# Shaping a minibinder against a threonyl-tRNA synthetase editing domain

A tryptophan flanked by two acidic residues marks a strand in the binding site of this target, a bacterial threonyl-tRNA synthetase editing domain-containing protein.

Target sequence: MRLLCFQAKRFRWKSFSKTLLDVPDQDVEEEIHETVVVFLHAEASDEASERRSSVQRQTLKHVKWLANKRGLKNIVLHSFAHLGGQAASPGFTENFMNEIAQRLGETGYSVRQTPFGYFCEWDLSVYGDSLAKVWKEIN

Starting minibinder: MIIIEDEKVFRKIIKSFVEGGLVMLRMIANQPPDSDYVILVLTFEDEDGEEKTITLKVPKDFVQ

Here is the predicted structure of the unmutated complex.
Amino acid sequence: MRLLCFQAKRFRWKSFSKTLLDVPDQDVEEEIHETVVVFLHAEASDEASERRSSVQRQTLKHVKWLANKRGLKNIVLHSFAHLGGQAASPGFTENFMNEIAQRLGETGYSVRQTPFGYFCEWDLSVYGDSLAKVWKEIN
Amino acid sequence: MIIIEDEKVFRKIIKSFVEGGLVMLRMIANQPPDSDYVILVLTFEDEDGEEKTITLKVPKDFVQ
């Protein structure tokens, strides 16, 4: 699992075109202020059943930690399959992201996801300090 | 405008800017809408505190 996380002043996204044939049609444009933005690359190695629980736990811990360091309650999840090794299947990735979103929502965060299986346009304005931009590798 | 066609070079550049004081990142679909390329606009603060902007053109496959 590879994560690129931002503490953002503003994040806007707009659905542009499908990258997967079997996803619902979506026409969305949303803008969120004062949010963590998570660029998430699920890797093929993350599909191993023995790693599932550990990868989920470490992902949740990292995202919550980053949000809490700036008192942020908003989180946006975005699938971005170019941060590391071979990508996981779309089905695994979508399910993992939905589970992360559910777990974060249960613990007091407001969670949104960009449209899965879409290429999106987006704008990201980031806080200037080093904690506002964090790489995380979960092996 | 810089054209990047190697994914390893792309990841190295993004990592460098993220670590080097990135303050804004924007991804724009290129024209026409079905183009094989996208435009990335990066704004960062350099060591002297000056804001700089760089524009990249990259294959769409690198950013989906």

All structures and binding effects here come from prediction, not from experiment.

Initially, the binder's second strand pairs with target Trp122 and Leu124, while its first helix meets target His82, Leu83 and Trp135. Each mutant carries swaps made in the working design, the best binder so far.

## V38L

Binder Val38, in the third strand, rests against target Phe119. What does a longer leucine do?

Result: V38L is expected to hurt and is dropped. No reliable placement emerges, so crowding by the extra carbon is only a possibility.

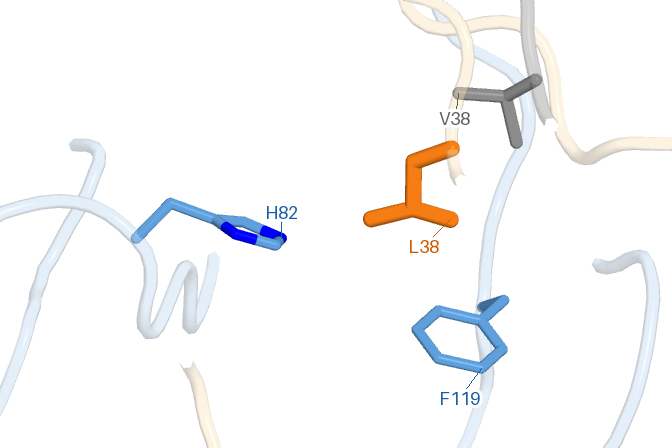
V38L near target His82 and Phe119, with the old side chain gray, the new orange and target residues blue. Here and below, any dashes link polar atoms that lie close in one sampled model; the discussion ignores those that don't recur across predictions.

## I14W+A29I

What if the binder's helix and second strand both gain bulk?

Result: This mutant is a far poorer predicted binder. Binder Ile14 only grazes target Trp135, while Ala29 nestles against target Phe16, Phe119 and Glu121. The enlarged pair cannot be placed confidently, and either swap could be responsible.

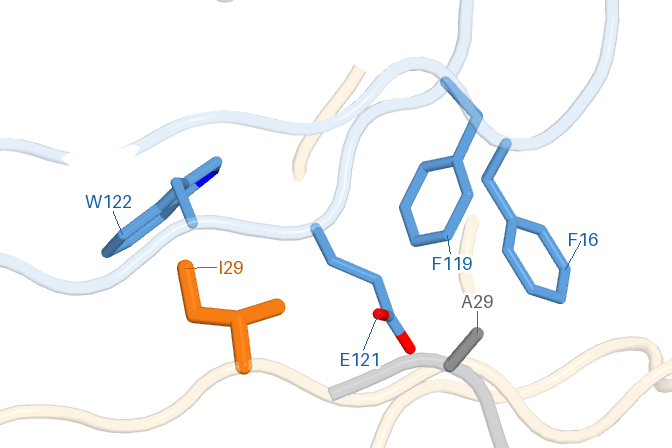
A29I, overlaid on the earlier pose, with target Phe16, Phe119, Glu121 and Trp122.

## Q31R

How does arginine fare in place of the binder's loop residue Gln31?

Result: Q31R is expected to help and enters the working design. Glutamine has no lasting contact, whereas arginine lies against target Phe16 and Phe119, hydrogen-bonds to Ser17 and makes a backbone hydrogen bond to Glu121. Its long stem and polar tip plausibly suit this mixed surface.

The binder also shifts, sliding the strand pairing by two residues: its Leu25 now pairs with target Val126, and its Met27 with target Leu124.

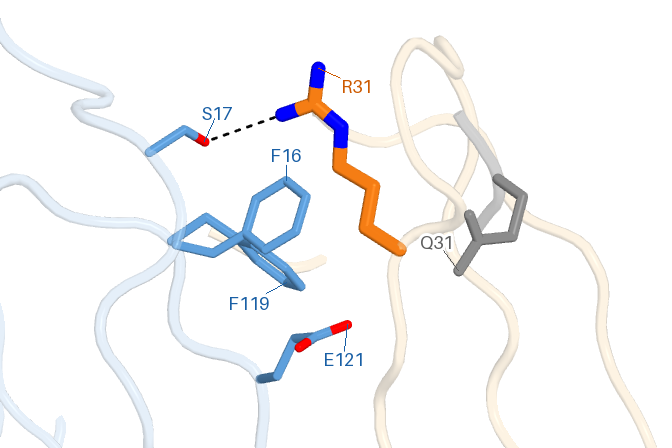
Q31R, with the old binder overlaid on the new pose, beside target Phe16, Ser17, Phe119 and Glu121.

## R31P+Q64R

Suppose proline takes that loop position and arginine ends the binder. What follows?

Result: The pair is expected to hurt greatly. Binder Arg64 keeps glutamine's contacts with target Thr19 and Ala81, but Pro31 loses everything Arg31 provides. That points toward the proline, though neither swap is tested alone.

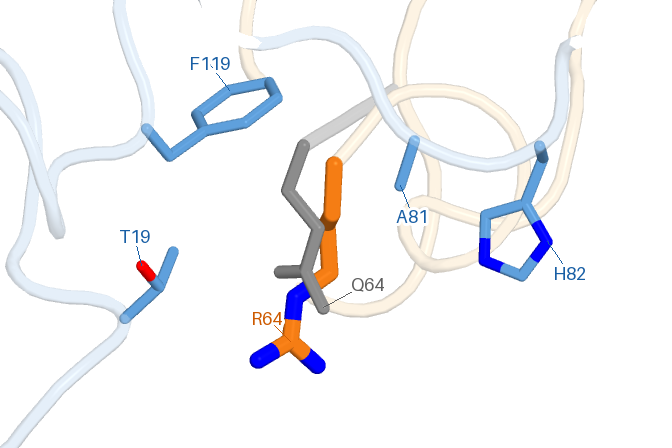
Q64R with target Thr19, Ala81, His82 and Phe119.

## V18E+N30S

What comes of an acid in the binder's helix and a serine in its second strand?

Result: A much poorer predicted binder, with no dependable pose. Binder Val18 touches target Leu4, Lys133, Val134 and Trp135, while Asn30 merely brushes target Glu121. Burying charge in that largely nonpolar patch is a likely cost, although N30S may contribute.

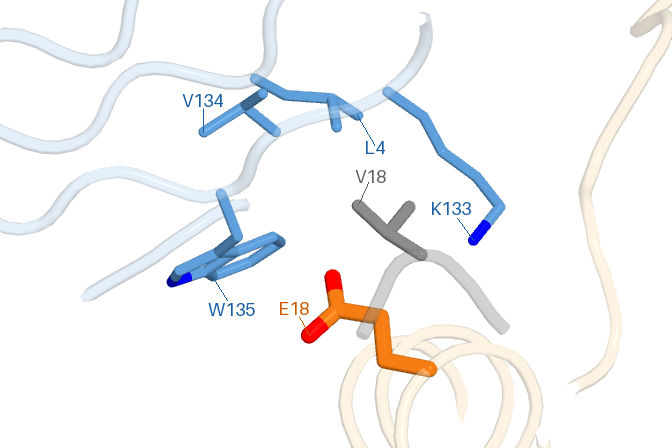
V18E, overlaid on the earlier pose, with target Leu4, Lys133, Val134 and Trp135.

## L25Q+M27F

How does the binder's pairing strand respond to glutamine and phenylalanine?

Result: Predicted binding is about the same, so the working design stands. Both positions keep their backbone pairing. Binder Phe27 retains methionine's contacts with target Phe6, Trp122 and Leu124, reaches Phe39 and adds a backbone hydrogen bond to Trp122. Extra contacts need not improve a design.

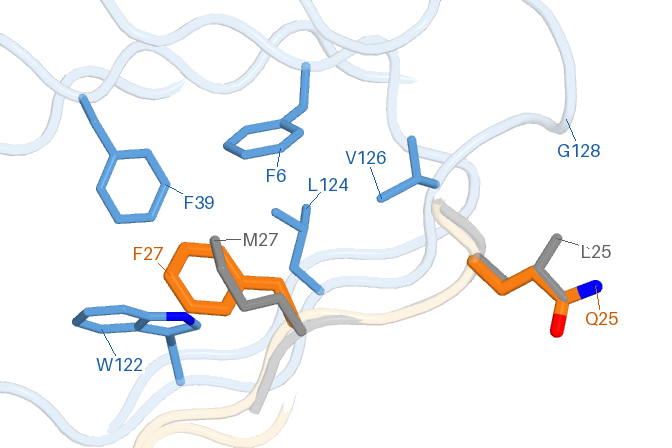
L25Q+M27F with target Phe6, Phe39, Trp122, Leu124 and Val126.

## E19I

Binder Glu19, in the helix, leans on target Trp135. What happens with a nonpolar isoleucine?

Result: E19I is expected to hurt badly, leaving the binder's position uncertain. Isoleucine's branching may suit this part of the helix poorly, but the contacts do not settle the cause.

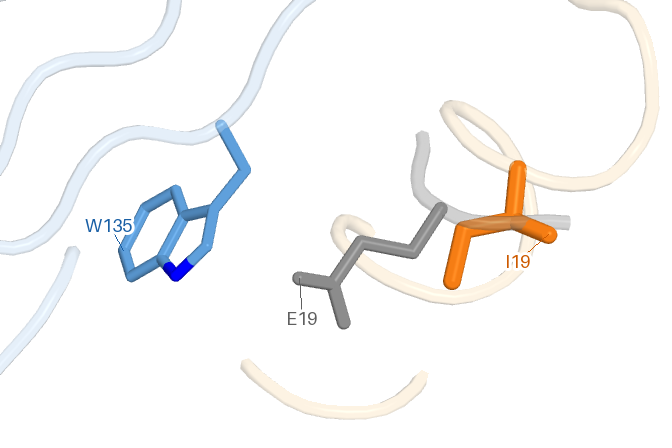
E19I beside target Trp135.

## V18A+K60R

What if binder Val18 shrinks and loop residue Lys60 becomes arginine?

Result: The mutant is a better predicted binder, and both swaps are kept. Binder Ala18 still touches target Leu4 and Trp135 and keeps its backbone hydrogen bond to Lys133, but releases Val134. Neither residue at binder position 60 holds a steady contact.

Elsewhere, binder Phe10 and Phe62 engage target His82 as binder Glu7 stops resting against it. A smaller side chain may let the helix resettle, but the credit belongs to the pair.

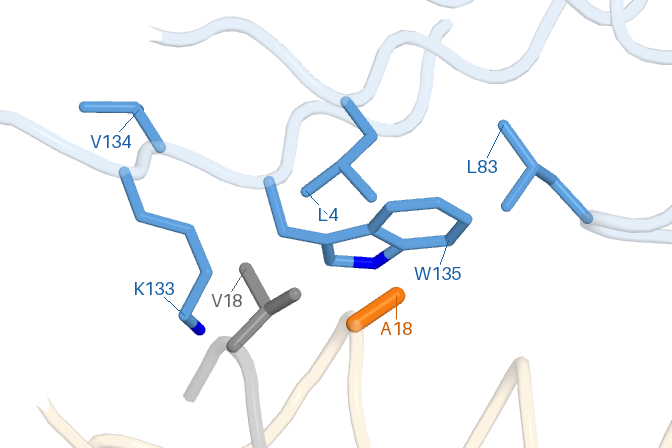
V18A with target Leu4, Lys133, Val134 and Trp135.

## A18L

And with leucine at that same helix position?

Result: A18L is expected to hurt severely, and no trustworthy pose remains. Since alanine and valine both fit against target Leu4 and Trp135, leucine probably exceeds the available space.

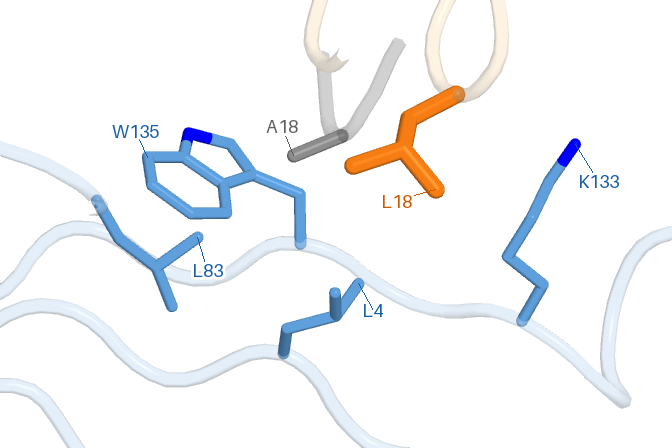
A18L with target Leu4, Leu83, Lys133 and Trp135.

## F10N+K15G

What do asparagine and glycine do in the binder's helix?

Result: They give a far poorer predicted binder whose placement is unresolved. The Phe10 ring that meets target His82 is gone. Binder Lys15 has no stable contact, but glycine tends to loosen helices, so either loss could matter.

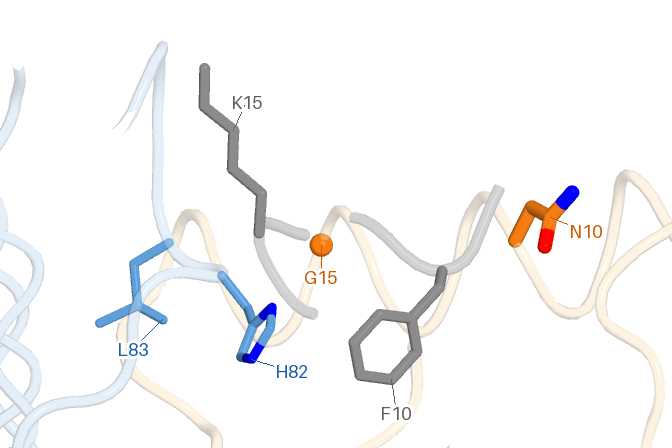
F10N+K15G, overlaid on the earlier pose, with target His82 and Leu83.

## R26F

Binder Arg26, in the second strand, sits near both positive and negative target charges. How does a neutral ring compare?

Result: R26F is expected to hurt sharply, with no convincing pose. It removes possible repulsion from target Arg10, but also the salt bridge to target Asp123, which may matter more.

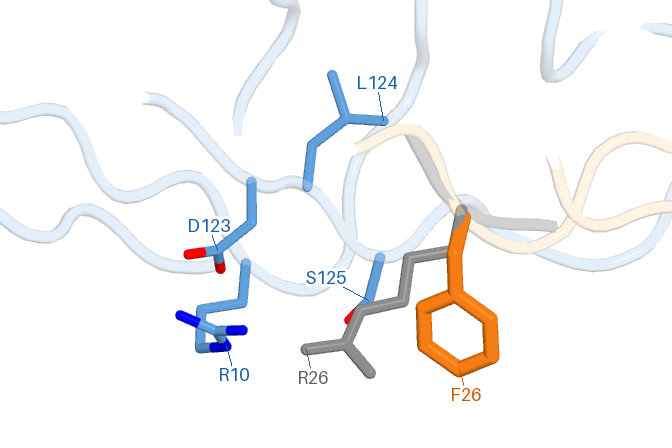
R26F with target Arg10, Asp123, Leu124 and Ser125.

## M24A+M27Q

What if the binder trades a loop methionine for alanine and a strand methionine for glutamine?

Result: This is a much poorer predicted binder. Binder Ala24 loses methionine's contact with target Lys133 and only skims Leu124. Binder Gln27 leaves target Phe6 and Leu124 for Phe119 and Cys120, and pairs with Trp122 as the strand slips back toward its starting alignment. The methionines may help hold the newer one.

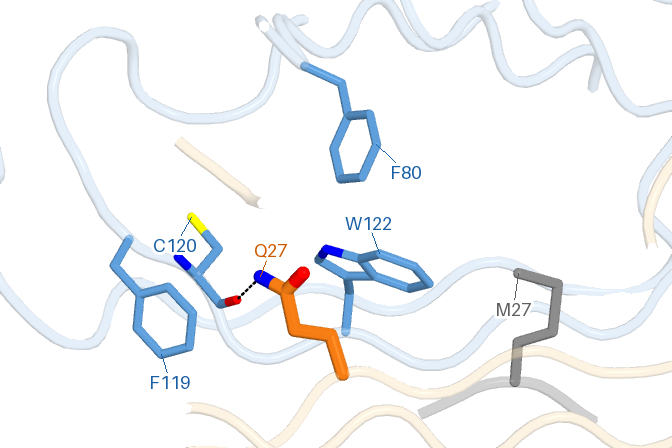
M27Q, with the old binder overlaid on the new pose, beside target Phe80, Phe119, Cys120 and Trp122.

## A29L

What does leucine do in place of the binder's strand residue Ala29?

Result: A29L is expected to help and joins the working design. Leucine preserves the packing and backbone pairing with target Trp122 and also reaches Phe119, plausibly filling space beside these rings. The earlier isoleucine differs in shape, accompanies I14W and starts from another strand alignment, so it does not rule out bulk here.

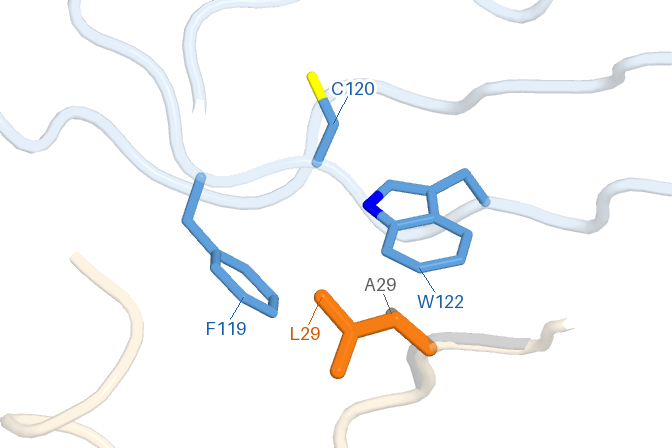
A29L with target Phe119, Cys120 and Trp122.

## L22V+M24P

How does the loop after the binder's helix take valine and proline?

Result: The mutant is a poorer predicted binder. Where Leu22 scarcely meets target Lys133, Val22 makes a backbone hydrogen bond, and Pro24 keeps methionine's contacts with target Phe6 and Lys133. These contacts do not explain the decline.

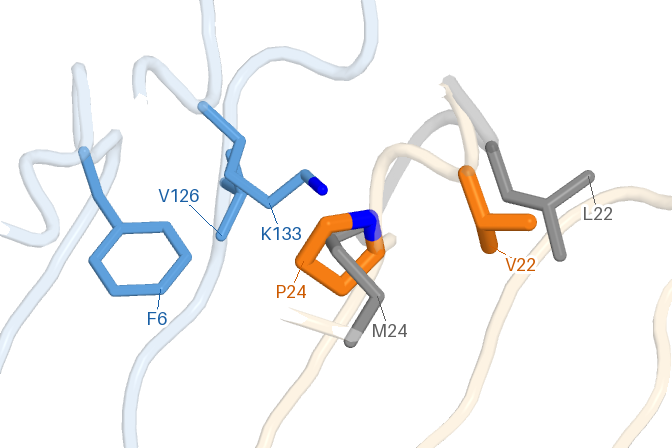
L22V+M24P with target Phe6, Val126 and Lys133.

## V23I+N30R

What follows from enlarging binder loop residue Val23 and adding a positive charge to the second strand?

Result: Predicted binding is essentially unchanged, and neither swap is kept. Like valine, Ile23 touches target Gly128 and Asp129. Binder Arg30 hydrogen-bonds to the backbone of target Trp122 and forms a salt bridge with Asp123, but approaches the like-charged Arg12. Binder Arg26 loses its own bridge, so gains and losses may cancel.

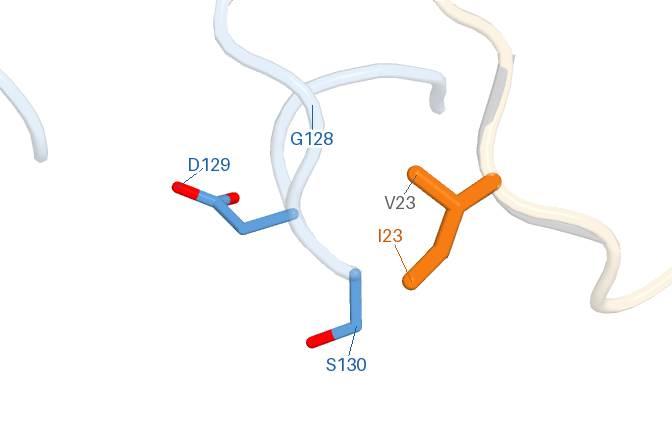
V23I with target Gly128, Asp129 and Ser130.

## R11V

What if valine replaces Arg11 in the binder's helix?

Result: R11V is expected to hurt greatly. Arginine's hydrogen bond to the backbone of target Gly84 gives way to packing against Leu83 and Gly84. Binder Ala18 meanwhile loses target Leu4 and Lys133, suggesting that the swap unseats the helix farther along.

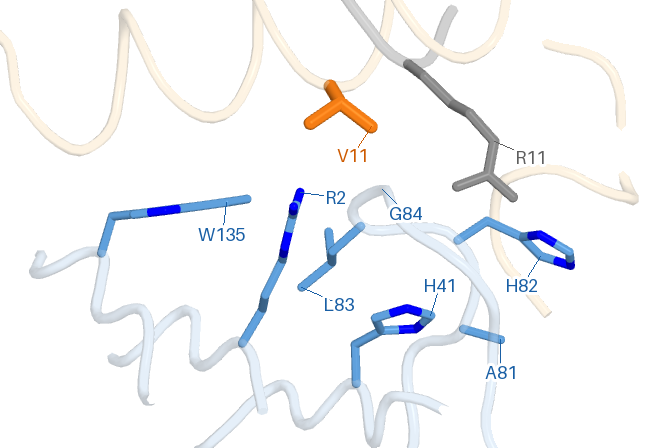
R11V with target His82, Leu83, Gly84 and Trp135.

## What this target wants

The best design, V18A+A29L+Q31R+K60R, is a far better predicted binder than the start and has a confidently modelled interface.

Final sequence: MIIIEDEKVFRKIIKSFAEGGLVMLRMILNRPPDSDYVILVLTFEDEDGEEKTITLKVPRDFVQ

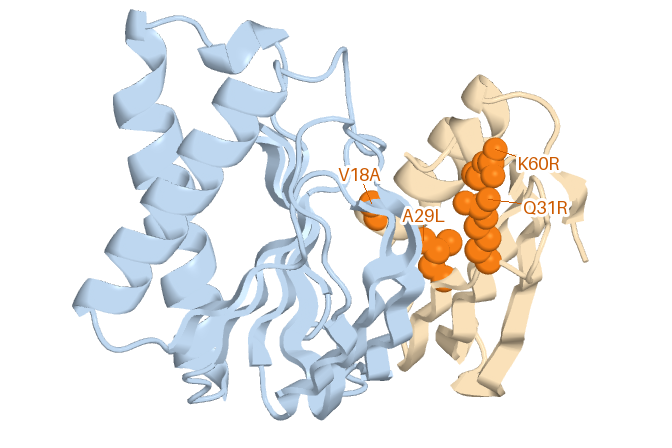
The final complex, with the target pale blue, the binder pale orange and changed side chains as orange spheres.

The predictions favor a binder strand whose positions 25, 27 and 29 pair with target Val126, Leu124 and Trp122. They prefer methionine or possibly phenylalanine at binder position 27, leucine at 29, arginine at 26 opposite target Asp123, and arginine at 31 against target Phe16 and Phe119.

In the binder's helix, they favor a small nonpolar residue at 18, facing target Leu4 and Trp135, along with Arg11, Glu19 and probably Phe10.

Single swaps argue against binder Val11, Leu18, Ile19, Phe26 and Leu38. Paired swaps warn, less certainly, against an acid at 18, glutamine at 27, glycine at 15, and proline at 24 or 31.